# Recognition of a strand edge and helical face on a GNAT acetyltransferase

The surface covered in this case combines the edge of a β-sheet with the largely hydrophobic face of an N-terminal helix. It belongs to a GNAT family N-acetyltransferase from Bacillaceae, and its partner is a 92-residue minibinder. All structures and binding changes described here are computed predictions, not observations.

Target sequence: MFEYYVMKGLTEFMINTDGGELWIAEVDGKMVGSIAITKSNDIVAQLRWFVLDENYHSMGIGKKLMETAIDFCKKQRYKHVYLWTVSILETARYLYRKYNFTLTEEKQNYEWTGSKLVEERWDLELFDEK

Starting binder: REIVFSERNDDGSDIEIYPADSAEDFFKVFKALIDMFIEKFFGGNEEARARFRSRARFYKAVLEPANPIRQKKKKKKKKKKKKKKGGGKKKN

The predicted pose of the binder on its target:
């Protein structure tokens, strides 16, 4: 169940935020998006919970959220960041490519919608640049 | 809370980005992810949307007991927004 996986992930992160952070974007006090980094191990992080209100795509907020997350990963000294997404999310895939993520894995999911959808794993290698 | 980005748009609106630090903030993110998933995958099917929303309310009730700092409540009203995520801001 999709909502179960989201709730479980957020609850677990709320209890232990070591090595990670969740950011909220607001416009005039209205939440319009979010992004998070969670720790997988000392050198690997996962990008999670990246959402942006469709009415706010043209304001550069998605770019700023991604930059915030990537800058955090560099400051934490992570060497690798990965994420899972669904292939029909074309706007998000554009941003992942723009920030040098590459598609590395696909798998089928029947659990969330009752019909087939394709999940994608995207990976980013980080270099220490001063 | 610490604002990590702030900008005034051409139309006078303010953009702020800040770290989530309360149960209310986490619930906002949960709701946004659920709303986005509903819109993307169930937008034309009202029965499926209703069933999905019913299950989501159950999970909200589970979140409140899990956060001991949930004691601080604040003001305002709520809103509705949608977008999907996974590890990449869509859920995993």
């Amino acid at each position: 169940m999709f909502e179960y996986y989201v709730m479980k992930g957020l609850t677990e992160f709320m209890i232990n935020t070591d090595g990670g952070e969740l950011w909220i974007a607001e416009v005039d006090g209205k939440m319009v998006g979010s992004i998070a980094i969670t720790k997988s191990n000392d050198i690997v992080a996962q990008l999670r919970w990246f959402v942006l209100d469709e009415n706010y795509h043209s304001m550069g907020i998605g770019k700023k959220l991604m930059e915030t997350a990537i800058d955090f990963c560099k400051k934490q000294r992570y060497k690798h960041v990965y994420l899972w997404t669904v292939s029909i999310l074309e706007t998000a895939r554009y941003l992942y490519r723009k920030y040098n993520f590459t598609l590395t894995e696909e798998k089928q999911n029947y659990e969330w919608t009752g019909s087939k959808l394709v999940e994608e794993r995207w990976d980013l290698e980080l270099f220490d640049e001063k | 809370r610490e604002i990590v980005f702030s900008e005034r748009n051409d139309d006078g609106s303010d953009i702020e980005i800040y770290p989530a630090d309360s149960a209310e903030d986490f619930f906002k993110v949960f709701k946004a992810l659920i709303d986005m998933f509903i819109e993307k995958f169930f937008g034309g099917n009202e029965e499926a949307r209703a069933r999905f929303r019913s299950r989501a309310r159950f999970y909200k009730a589970v979140l409140e007991p899990a956060n001991p700092i949930r004691q601080k409540k604040k003001k305002k009203k709520k809103k509705k927004k949608k977008k999907k995520k996974g590890g990449g801001k869509k859920k995993n």

The binder's second strand and the loop after it pair with the target backbone from Leu22 to Asp28. Its two helices cover target Phe2 through Met14, and a lysine-rich tail follows. Each mutant is made from, and compared with, the best binder so far, called the template.

## The tail and the end of the first helix

Lysine 85 to glycine with glycine 88 to lysine, versus the template: equivalent in predicted binding. The pose shifts and binder position 88 gives up its backbone hydrogen bond with target Trp84, at no apparent net cost.

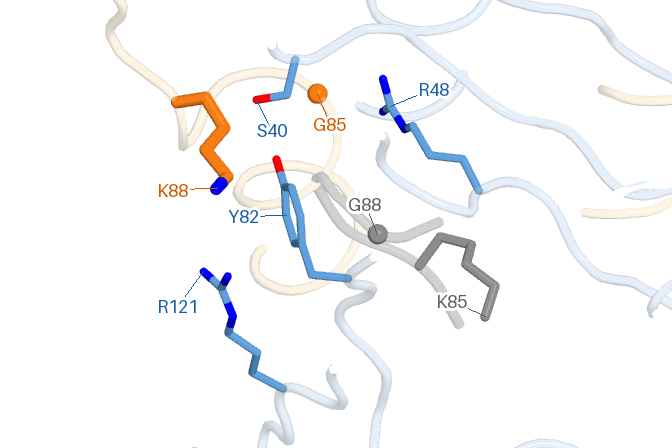
Lysine 85 to glycine and glycine 88 to lysine, with old side chains gray, new ones orange, and target residues including Arg48 and Tyr82 blue. Here and below, any dashes link polar atoms that lie close in one sampled model; the text follows the consensus of the predictions, so the two can differ.

Changing methionine 36 to tyrosine and lysine 89 to isoleucine renders the binder neither more nor less potent in the model. Binder Tyr36 keeps target Val51 and adds Leu89, while binder position 89 moves from target Trp49 to Phe2 and Trp112. New hydrophobic contacts do not guarantee a gain.

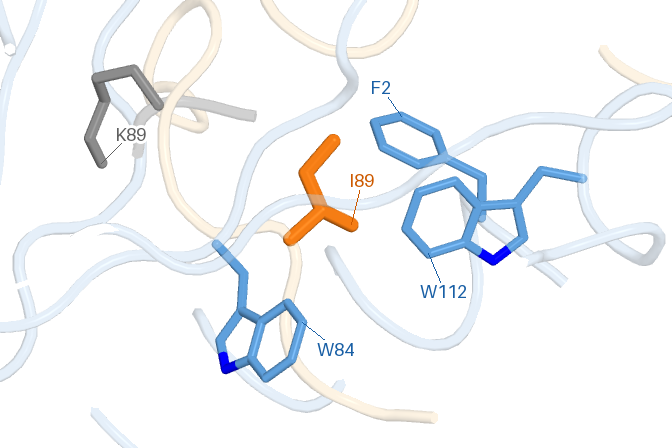
Lysine 89 to isoleucine, with target Phe2, Trp84 and Trp112.

With lysine 81 to arginine and lysine 90 to alanine in place, the target is predicted to be engaged as well as by the template. Binder position 81 has no lasting partner either way, and the lost contact of binder Lys90 with target Leu89 seems dispensable.

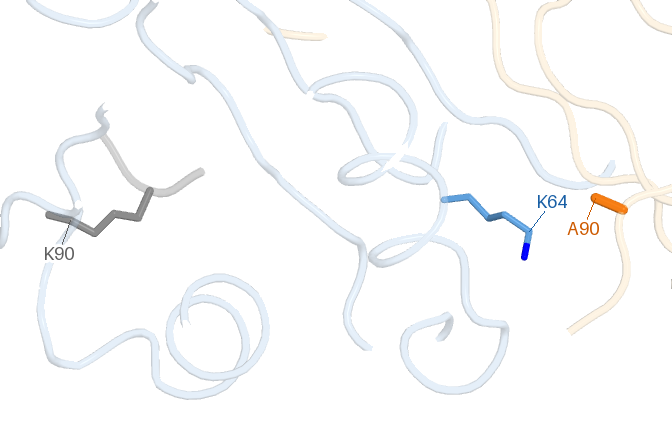
Lysine 90 to alanine, with target Lys64.

Phenylalanine 41 to isoleucine with glycine 88 to lysine is computed to be equivalent to the template. The smaller binder Ile41 retains target Ile88 and Leu117 but releases Val86 and Thr113, and the tail again loses its hydrogen bond to target Trp84. An aliphatic group apparently suffices for this patch.

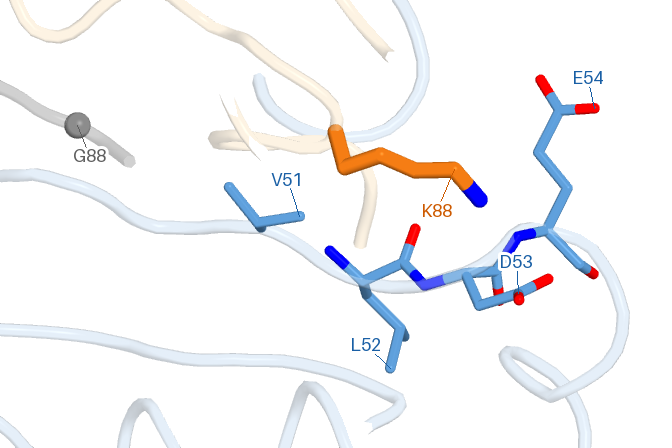
Glycine 88 to lysine, with target Val51 through Glu54.

## The strand edge and the helical face

Changing isoleucine 17 to tyrosine and lysine 84 to asparagine leaves predicted potency about the same. Binder Tyr17 still rests against target Ala25, Lys64 and Leu65, though no longer Trp23, which suggests that a ring is tolerated here. Binder position 84 remains unengaged.

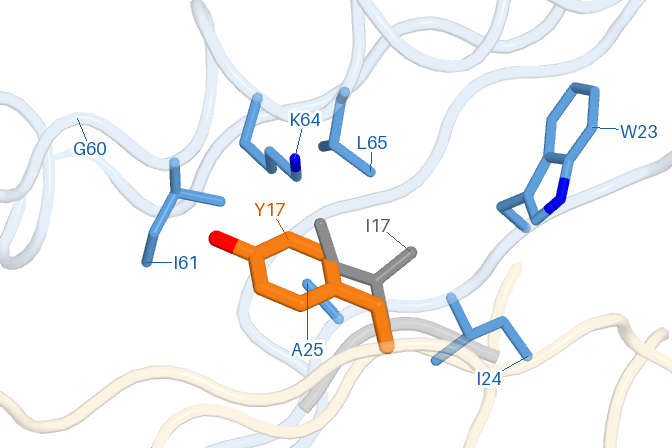
Isoleucine 17 to tyrosine, with target Trp23, Ala25, Lys64 and Leu65.

With phenylalanine 30 to tyrosine and lysine 83 to arginine, modelled engagement matches the template's. Binder Tyr30 preserves the ring's contacts with target Val6, Met7 and Leu10 and adds a hydrogen bond to the backbone of target Glu3, which may only repay the cost of desolvating the hydroxyl. Binder position 83 finds no stable partner.

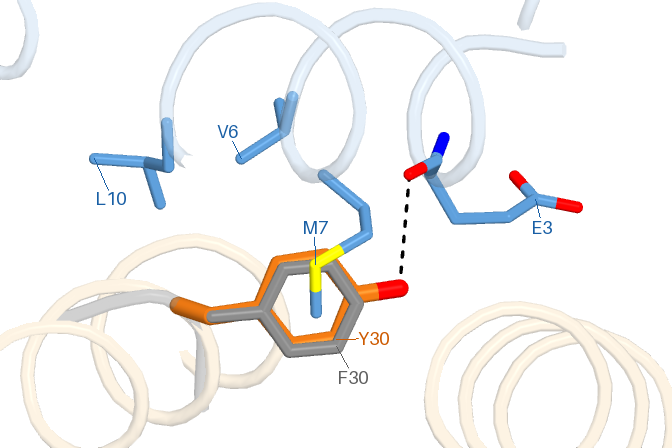
Phenylalanine 30 to tyrosine, with target Glu3, Val6, Met7 and Leu10.

Arginine 55 to lysine with lysine 82 to tyrosine, versus the template: equivalent by prediction. Binder Lys55 loses target Met1 but keeps the salt bridge to target Glu3, as befits a conserved charge. Neither side chain at binder position 82 settles on the target.

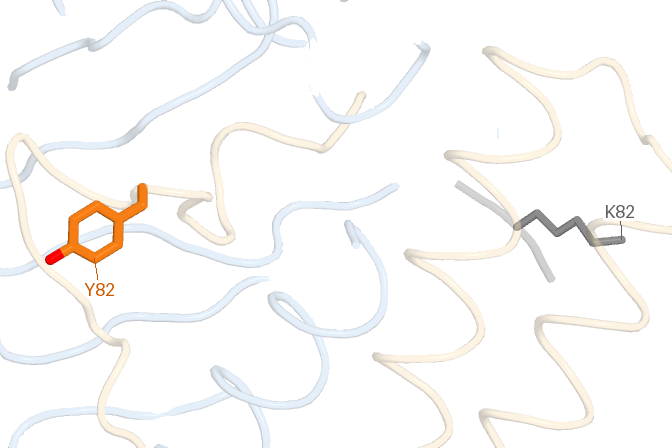
Lysine 82 to tyrosine, with no target residue near enough to draw.

Changing lysine 79 to glutamate and lysine 89 to tyrosine makes the binder no more or less potent in the model. The charge reversal falls at a position without persistent contacts, while binder position 89 leaves target Trp49 and only grazes Tyr5 and Arg48.

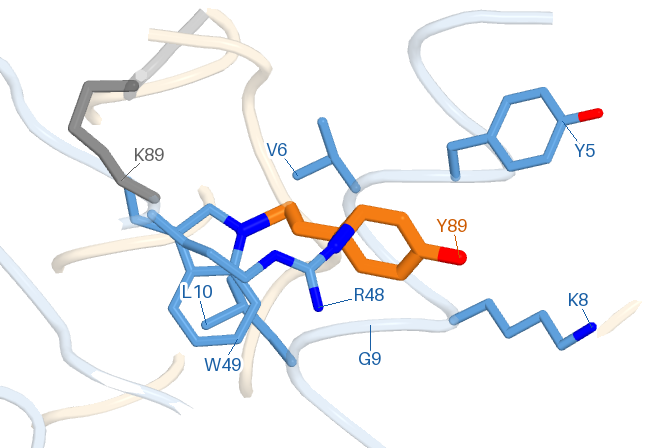
Lysine 89 to tyrosine, with target Tyr5, Arg48 and Trp49.

With proline 19 to isoleucine and leucine 63 to phenylalanine in place, the target is predicted to be engaged better than by the template. Where binder Leu63 reaches only target Met7, the ring also covers Leu10, Thr11 and Met14, plausibly burying more of the helix's nonpolar stripe. Binder Ile19 keeps target Glu21 and cedes target Trp23 to binder Val4, and in the shifted pose binder Arg1 forms a salt bridge with target Glu26. Isoleucine generally suits a strand better than proline does, so either edit could be responsible. This mutant becomes the template.

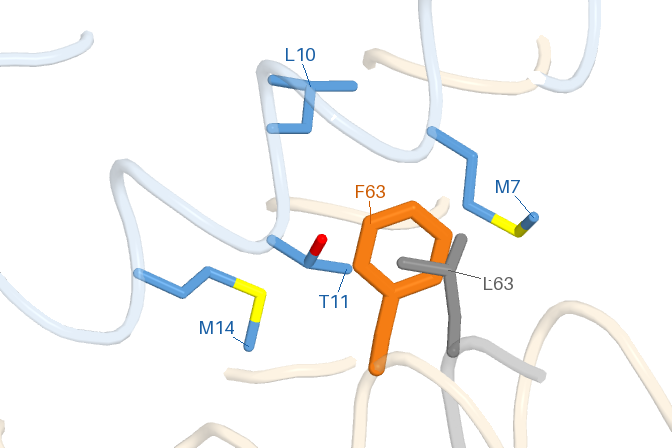
Leucine 63 to phenylalanine, with target Met7, Leu10, Thr11 and Met14.

## The paired strands and the aromatic contacts

Phenylalanine 5 to tyrosine with aspartate 14 to leucine, versus the new template: equivalent in computed affinity. Binder position 5 stays on target Lys64. Binder Leu14 removes a like charge beside target Asp28 and keeps the backbone hydrogen bonds to it, suggesting that the repulsion costs little.

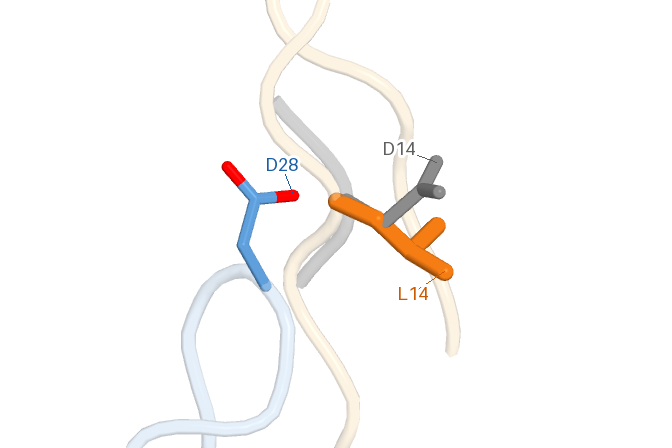
Aspartate 14 to leucine, with target Asp28.

Changing isoleucine 19 to proline and phenylalanine 37 to tyrosine renders the binder less potent by prediction, and neither edit is kept. Binder Pro19 regains target Trp23, while the contacts of binder Val4 and Arg1 disappear. Binder Tyr37 holds target Phe2 but loses Trp112. Proline may distort the strand, or the hydroxyl may fit poorly among aromatic neighbours; the pair cannot separate these explanations.

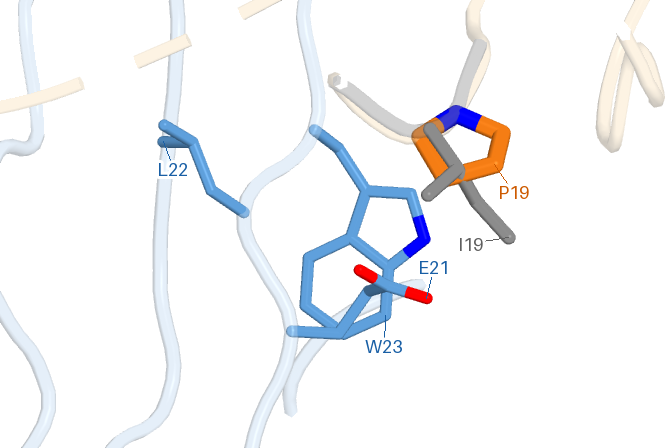
Isoleucine 19 to proline, with target Glu21, Leu22 and Trp23.

With aspartate 14 to leucine and serine 22 to threonine, the target is expected to be held as well as by the template. The backbone bonds to target Asp28 again survive, and binder position 22 has no steady partner in either form. A new salt bridge from binder Lys40 to target Glu54 brings no evident benefit.

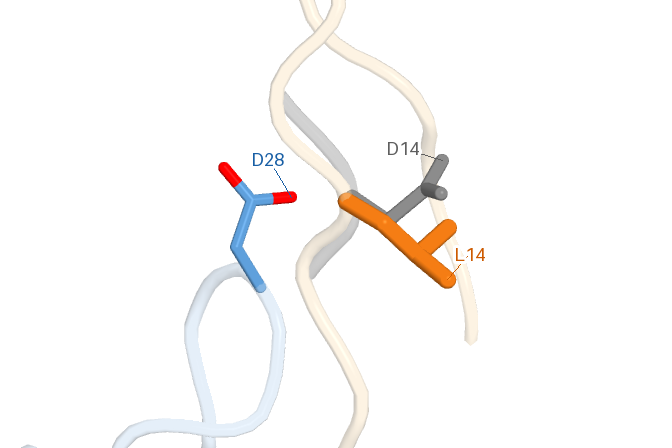
Aspartate 14 to leucine, beside target Asp28.

Phenylalanine 26 to tyrosine with lysine 90 to glutamate is equivalent to the template in the model. Either ring at binder position 26 lies against target Leu10, Phe13, Met14 and Leu22, so the hydrophobic packing seems preserved. Binder position 90 leaves target Trp84, its partner in this template, and merely brushes Tyr5, Gln46 and Arg48.

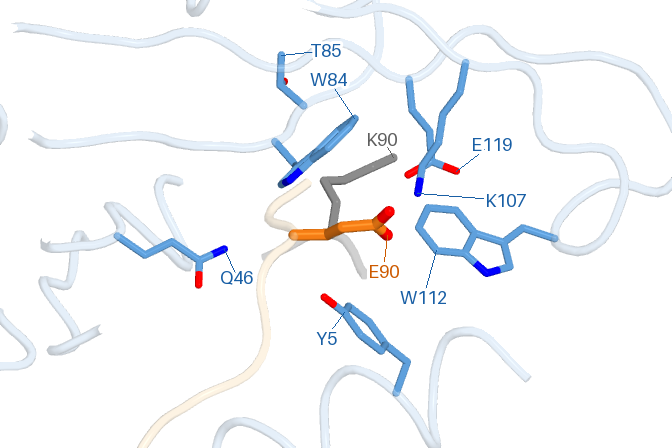
Lysine 90 to glutamate, with target Tyr5, Gln46 and Trp84.

## The loops and the rim

Changing lysine 79 to methionine and lysine 81 to arginine neither raises nor lowers predicted potency. This fits the absence of lasting target contacts at both positions, before and after.

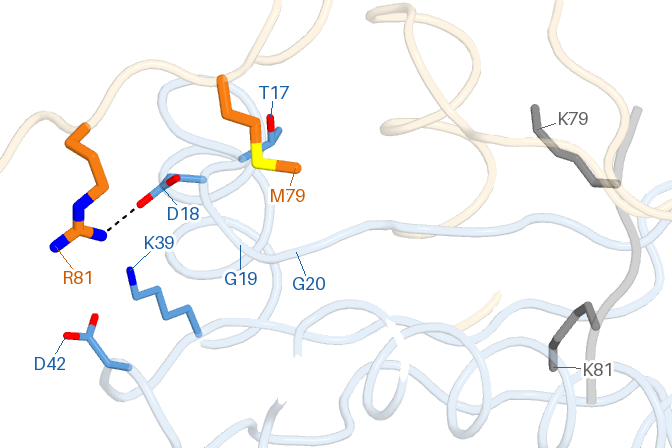
Lysine 79 to methionine and lysine 81 to arginine, with target Asp18, Lys39 and Asp42.

With lysine 82 to glutamine and lysine 90 to glutamate in place, computed engagement is level with the template's. Binder position 82 stays free, and as position 90 leaves target Trp84, binder Lys84 takes its place. The tail appears able to exchange one contact for another.

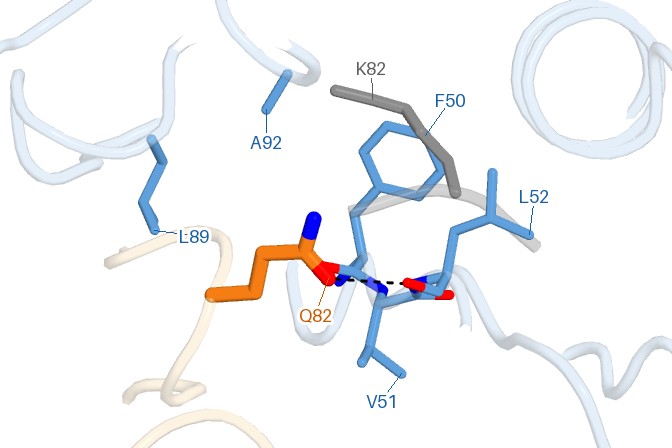
Lysine 82 to glutamine, with target Phe50, Val51, Leu52 and Leu89.

Serine 13 to threonine with phenylalanine 42 to leucine, versus the template: stronger in predicted binding. Binder Ser13 only skims target Val27, Asp28 and Met59, whereas threonine sits against Asp28, and its β-branch may steady the strand. Binder position 42 has no stable contact in either the template or the mutant, so direct contacts cannot explain any part it plays. As the pose shifts, binder Phe41 gains target Leu89, binder Lys40 pairs with target Glu54, and binder Arg55 loses its salt bridge to target Glu3. Neither edit can be credited alone, and both are carried forward.

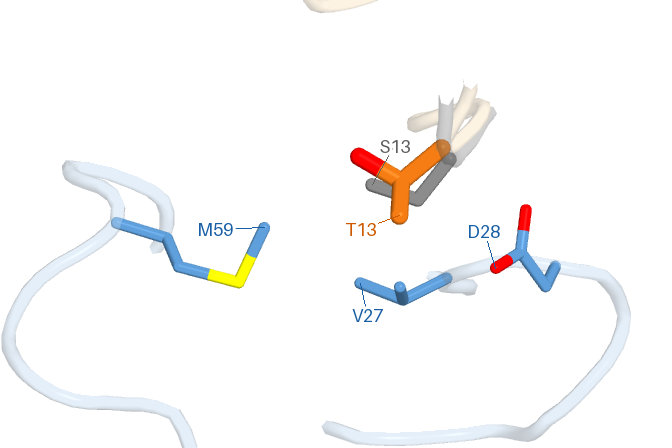
Serine 13 to threonine, with target Val27, Asp28 and Met59.

## The whole interface

The best design combines serine 13 to threonine, proline 19 to isoleucine, phenylalanine 42 to leucine and leucine 63 to phenylalanine. It is predicted to bind far better than the starting binder, and its interface is modelled with confidence.

Final binder: REIVFSERNDDGTDIEIYIADSAEDFFKVFKALIDMFIEKFLGGNEEARARFRSRARFYKAVFEPANPIRQKKKKKKKKKKKKKKGGGKKKN

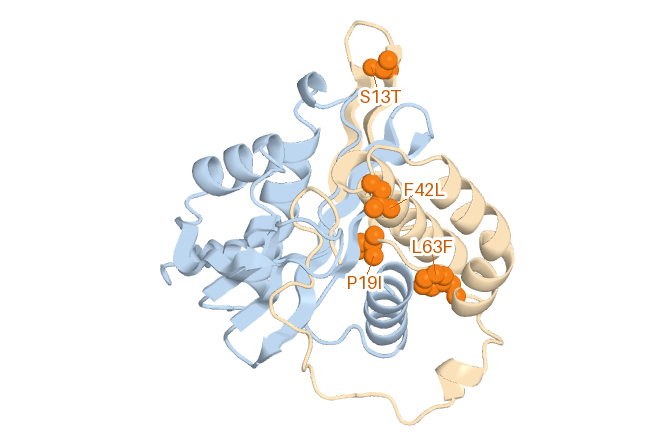
The final complex, with the target pale blue, the binder pale orange, and side chains that differ from the start as orange spheres.

The predictions favor a binder that pairs its backbone with the target's strand edge through positions 14, 16, 18 and 20. Binder Ile15, Ile17 and Tyr18 add bulky side chains to that pairing. The β-branched Thr13 and Ile19 appear to suit the ends of the strand, although each arrives with a second edit.

Over the target's N-terminal helix, the favored design places large hydrophobic groups: binder Phe26, Phe30, Leu33, Ile34 and Phe37, with Phe63 extending toward target Met14. Tyrosine is tolerated at binder positions 17, 26 and 30, and isoleucine at 41, without predicted gain. Basic binder residues at 1, 28 and 40 complement target Glu26 and Glu54, but added salt bridges do not reliably accompany improvement.

The combination to avoid is proline at binder position 19 with tyrosine at 37. The predictions also offer little reason to tune the tail, whose contacts wander from mutant to mutant while computed binding stays about the same.